How does a small protein hold on to a greasy patch whose rim is full of charges and exposed backbone? That was the problem posed by a DUF2384 domain-containing protein from Acetobacteraceae.

The target sequence was: MGHIQTTPPDIIRQGLPVTAANAAVEAGQISLAELDRLAIPRKTLAHRNTLGRLTAEQSDRLDRLLRMIGLAETTFGDARQAAIWLRRPTAALDGEAPLELLDTDVGCRMVENLLGRIAHGIAA

The starting minibinder, 84 residues long, was: GFDEAYNYVKKELKKANVKKPDDVIEFQAFPVYQAAKGEGSDNSLKSLLKRAPPKTRKALKKIIKEYASMHGQNYDLDKILASQ

Every structure and outcome here came from computational prediction, with nothing measured in an assay.

The binder's second helix laid F27 against target T75, F76, I118 and I122, and F30 against a patch including target I84 and W85. A loop and the third helix continued the interface. Each candidate was made from the working design, meaning the best binder so far.

The first candidate was D23N/E26N, in the second helix. D23 had paired with target R117 and leaned on L114, while E26 had hydrogen-bonded to target T90 and the backbone of A91 and A92. The predicted direction for binding was steeply downward. No reliable pose emerged. Losing the charges may have weakened those bonds, but neither swap could be blamed alone.

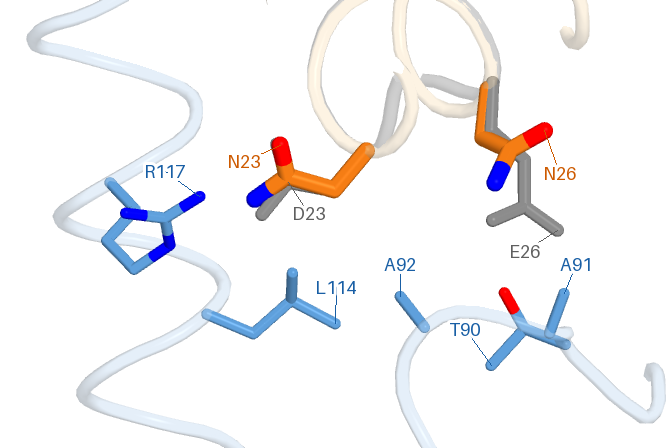
D23N/E26N is overlaid on the earlier pose, with old side chains gray, new ones orange, and target T90, A91, A92, L114 and R117 blue. The close-ups each come from a single predicted structure, whose polar contacts are dashed; only those that persist from model to model count as bonds in the text.

Next came E39F/S47T. The backbone of loop residue E39 had bonded to target R80 and Q81, and S47, in the third helix, had grazed target T75, F76 and G77. What happened to predicted binding was that it fell sharply. The binder could not be placed with confidence; perhaps an aromatic ring suited that polar rim poorly.

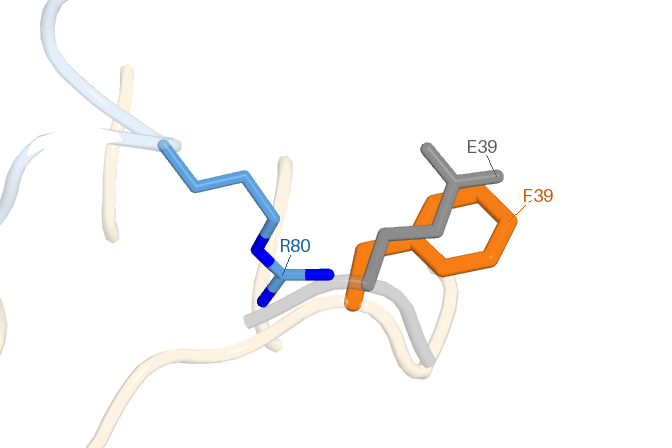
E39F is shown beside target R80.

R51F replaced a third-helix arginine that bonded to the backbone of target T75 and rested on T75 and I122. With this swap, the binder was expected to bind worse. The ring only brushed target I122 and A123, and binder S41 lost its packing. This position apparently preferred a flexible, polar side chain.

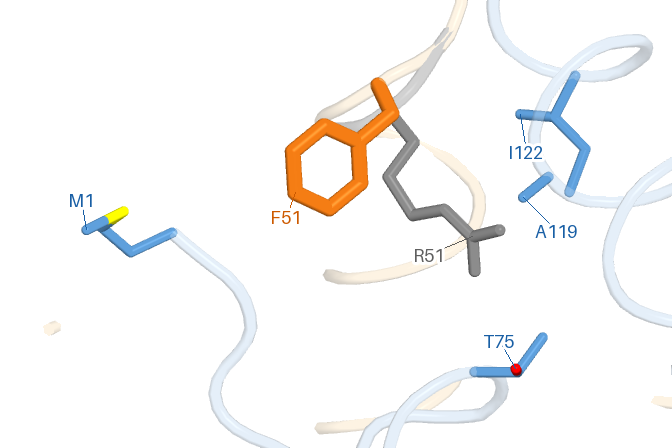
R51F appears with target T75, A119 and I122.

E26L/E39K changed both the glutamate that held the target's T90 to A92 loop and the one beside target R80 and Q81. Computed binding headed far downward, leaving no trustworthy pose. Leucine's side chain cannot hydrogen-bond, and lysine might repel the target's arginine, so either could have been responsible.

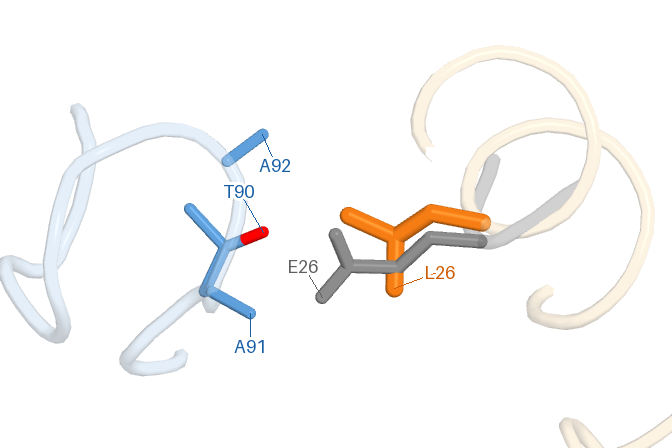
E26L is overlaid on the earlier pose near target T90, A91 and A92.

E26D kept the charge facing that same target loop but shortened the side chain by one carbon. Predicted binding went down. The aspartate formed a salt bridge with target R88 in place of the loop bonds, and binder Q34 lost its hydrogen bond to target Q81. In this setting, reach seemed to matter.

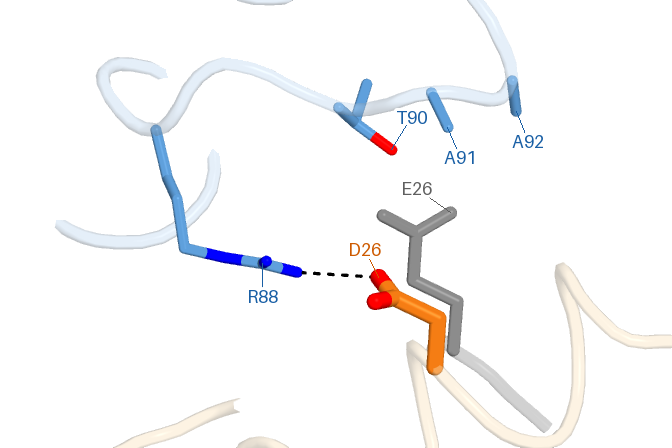
E26D is shown with target R88, T90, A91 and A92.

E39D applied the same shortening to the residue whose backbone bonded to target R80 and Q81. Once it was made, the binder was predicted to bind better, and this became the working design. D39 kept the backbone bonds and added a salt bridge to target R80, probably because the shorter arm positioned its charge better.

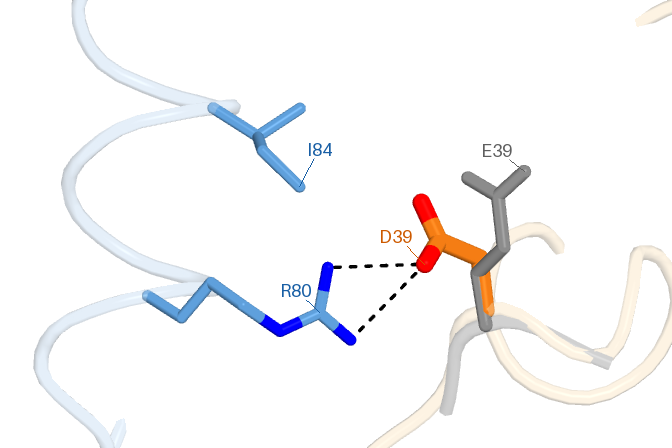
E39D appears beside target R80 and I84.

D39N then exchanged that partner of target R80 for a neutral amide of similar size. The modelled effect on binding pointed sharply down. The backbone bonds survived, but the salt bridge vanished, and binder D23 and E26 lost contacts too. That suggested the negative charge itself mattered here.

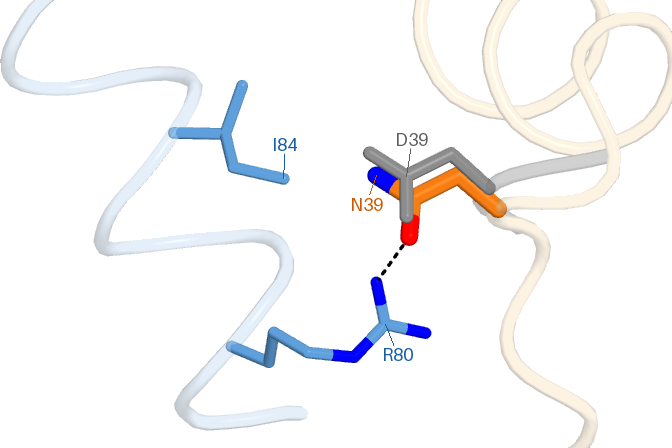
D39N is drawn with target R80 and I84.

S41I altered a loop serine that hydrogen-bonded to target D78 and nestled against D78 and Q81. What predicted binding did was drop steeply. There was no dependable pose to inspect, but a branched hydrocarbon plausibly crowded a spot suited to a small hydroxyl.

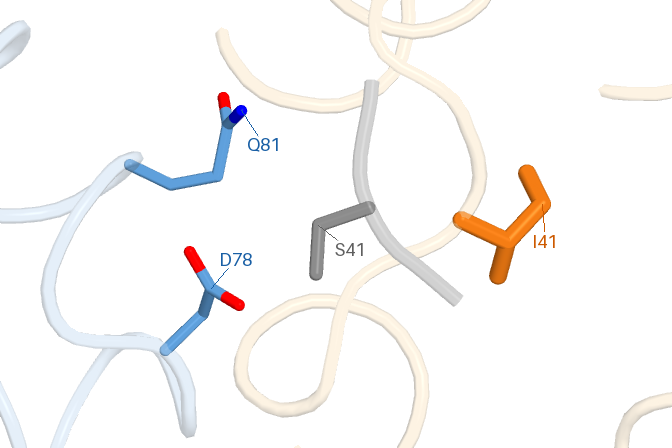
S41I is overlaid on the earlier pose beside target D78 and Q81.

E26D returned, now alongside D39, replacing a glutamate bonded to the backbone of target A91 and A92. With it, the binder was again expected to bind worse. The aspartate turned to target R88, which apparently did not repay the loss of the loop.

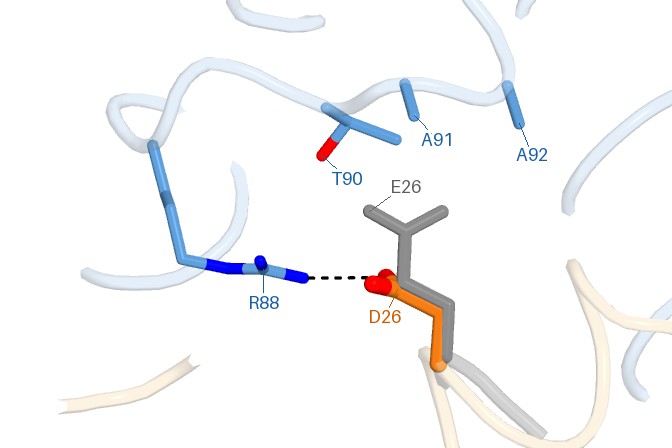
E26D appears among target R88, T90, A91 and A92.

Q28L/A52I put greasier side chains at two positions that skimmed target I122, one in the second helix and one in the loop after the third. The direction of predicted binding was strongly downward. I52 settled against target I122, and L28 made no lasting contact. The pose shifted, costing binder K20 and E26 their backbone bonds to target G121 and A91, respectively. Added bulk may have levered the binder out of position.

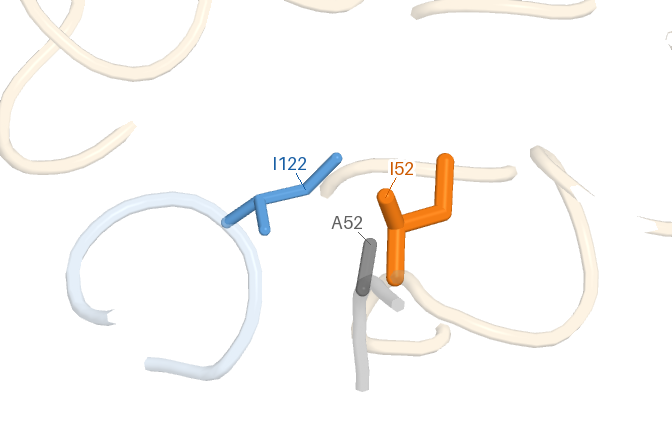
A52I is shown next to target I122.

R51K/A52S changed the arginine lying on target T75 and I122, along with the neighbouring alanine that grazed I122. Computed binding went up, and both swaps entered the working design. K51 bonded to the backbone of target T74 and T75, S52 remained marginal, and binder L48 now reached target I122. A closer fit of the third helix may explain the gain, though the swaps were not separated.

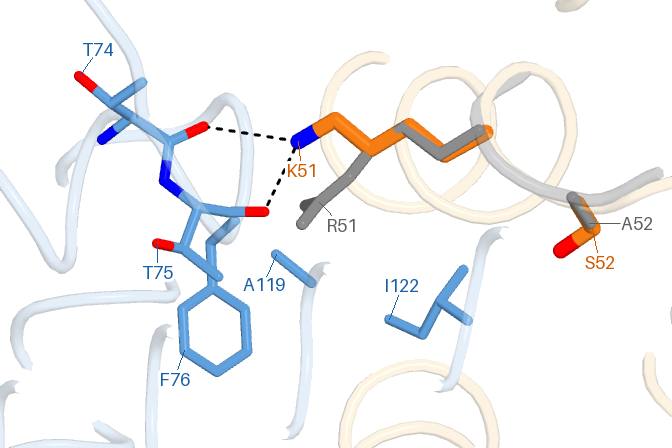
R51K/A52S appears with target T74, T75, F76 and I122.

In P31Q/S47N, the second-helix proline had made no consistent contact, and the serine had only brushed target T75 to G77. With these swaps, the binder was predicted to bind better, and both were carried forward. Q31 lay against target F76, while N47 bonded to the backbone of target T75 and F76 and covered F76 and G77. Binder K20 gained a backbone bond to target I122, although binder K51 lost its bonds. Together, the swaps probably enclosed target F76 more fully, and removing proline may have steadied the helix.

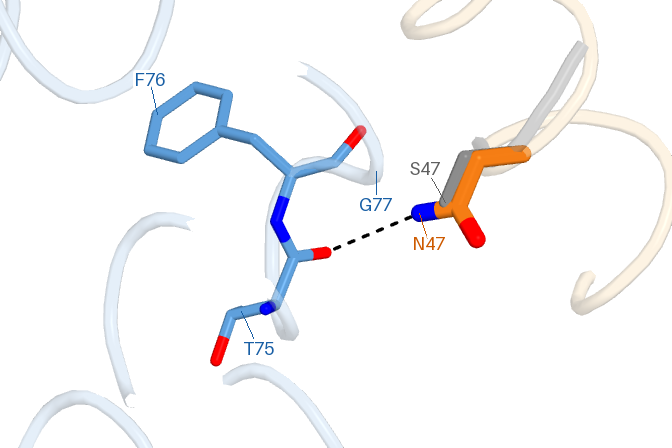
S47N is shown with target T75, F76 and G77.

S52A/K79A changed a serine at the fringe of target I122 and a fifth-helix lysine with no stable target contact. Predicted binding moved in neither direction to speak of, so the working design stood. Neither alanine gained a contact, and binder K20 lost its bond to target I122. The serine's hydroxyl looked dispensable.

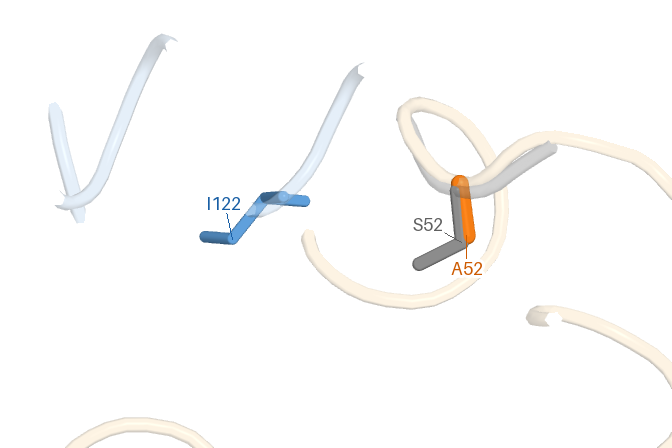
S52A appears beside target I122.

E26D was tried in this newer working design, where the glutamate rested on target T90 and A91 and bonded to the backbone of A91 and A92. This time, modelled binding roughly stayed put, and the swap was not kept. Aspartate again paired with target R88. Contacts acquired elsewhere may have cushioned the trade, but the local ones did not explain the difference.

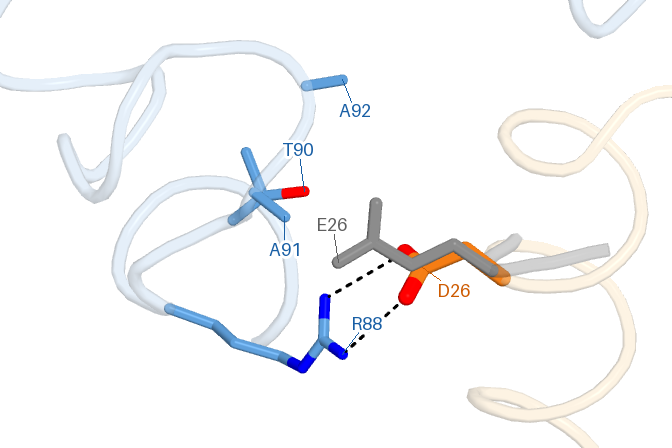
E26D is drawn against target R88, T90, A91 and A92.

N43Y enlarged a third-helix residue lightly touching target F76, G77 and D78. With tyrosine there, the binder was expected to bind about equally well, and N43 stayed. The ring touched the same residues just as lightly, suggesting it found no pocket to fill.

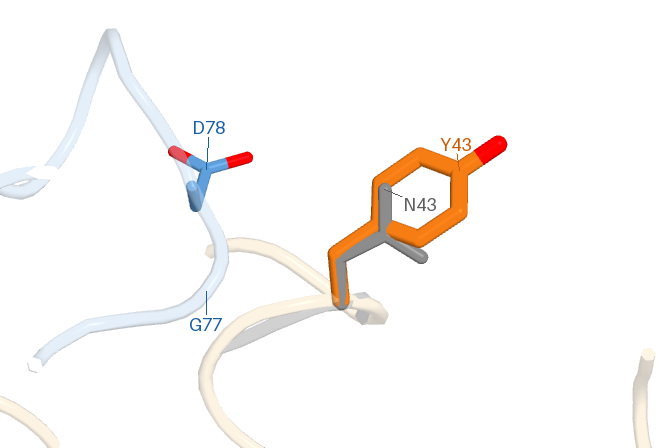
N43Y appears near target G77 and D78.

K20I/F30V replaced a loop lysine bonded to the backbone of target G121, I122 and A124, and the ring seated on target F76, I84, W85 and R88. The computed trend in binding was far downward. I20 lost steady contact, V30 touched target Q81 but no longer R88, and binder E26 lost much of its grip. Both the missing amine and the smaller hydrophobe could have contributed.

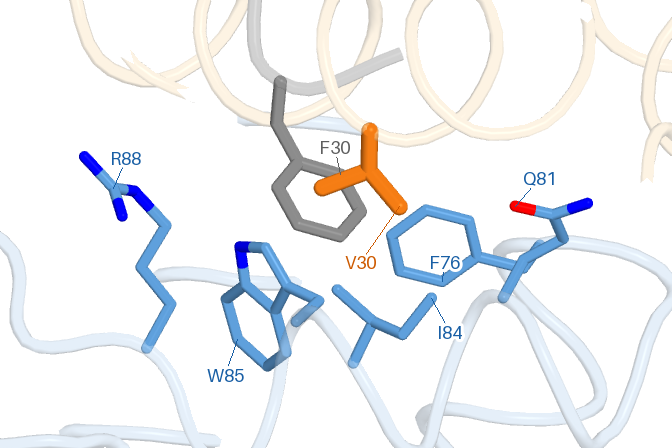
F30V is shown among target F76, Q81, I84, W85 and R88.

D23A/Q34E removed the acid contacting target R117 and L114, and charged a second-helix glutamine that bonded to target Q81 and lay against Q81 and I84. Predicted binding hardly changed, and neither swap was adopted. A23 made only glancing contacts, E34 kept the packing without the hydrogen bond, and binder D39 lost its salt bridge. The contacts did not explain why those losses cost so little.

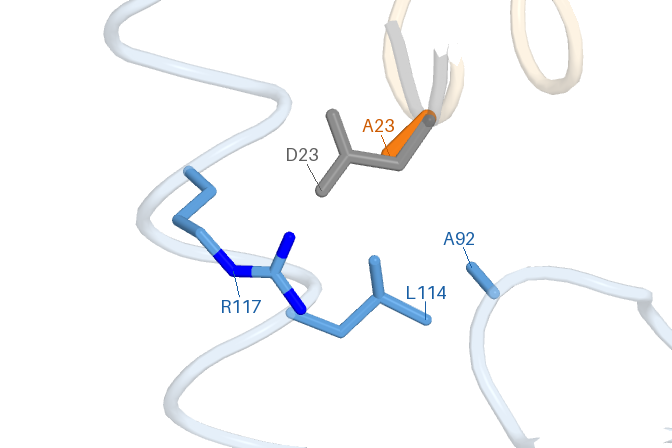
D23A appears with target A92, L114 and R117.

Q31N/K51Q shortened the glutamine on target F76 and neutralized a lysine that by now only skimmed target T74, T75, I122 and A123. So changed, the binder was predicted to bind about as well, and the working design was retained. Both new residues made faint contacts, suggesting that neither Q31's packing nor K51's charge was essential.

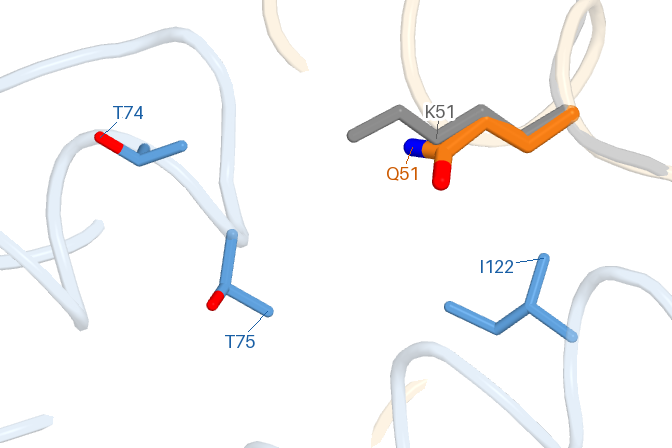
K51Q is shown near target T74, T75 and I122.

The best design overall carried P31Q/E39D/S47N/R51K/A52S. It was predicted to bind far better than the start, with a confidently modelled interface.

Its sequence was: GFDEAYNYVKKELKKANVKKPDDVIEFQAFQVYQAAKGDGSDNSLKNLLKKSPPKTRKALKKIIKEYASMHGQNYDLDKILASQ

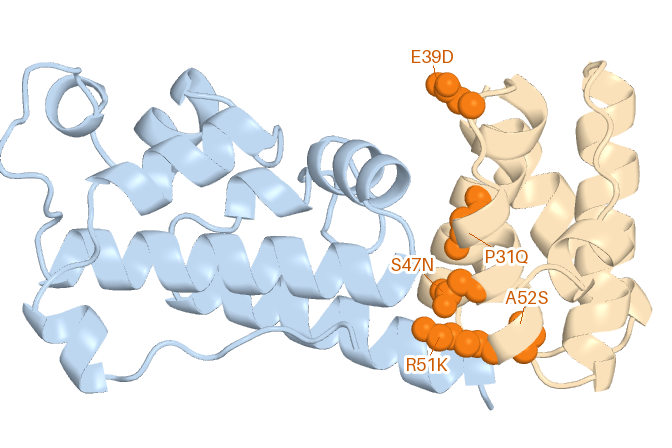
The whole final complex shows the target in pale blue and the binder in pale orange, with side chains that differ from the start as orange spheres.

So what did this target want? The predictions favored an aromatic centre, binder F27 and F30, on the surface around target F76, with binder V24 and L48 against target I122. Around it, they favored polar groups of suitable length: aspartate at 39 for target R80, a small hydroxyl at 41 for target D78, and glutamate at 26 for the backbone of target A91 and A92, though the best design tolerated aspartate there. Hydrogen-bond donors for the target's exposed backbone, lysine at 20 and asparagine at 47, also looked useful, on evidence from paired swaps.

The predictions argued against neutralizing binder position 39 or putting hydrophobes at 41 and 51. Less separably, they disfavored removing the charge at 20 or 26, shrinking F30, and adding greasy bulk at 28 and 52. In short, they favored hydrocarbon in the middle and well-fitted polar side chains at the rim.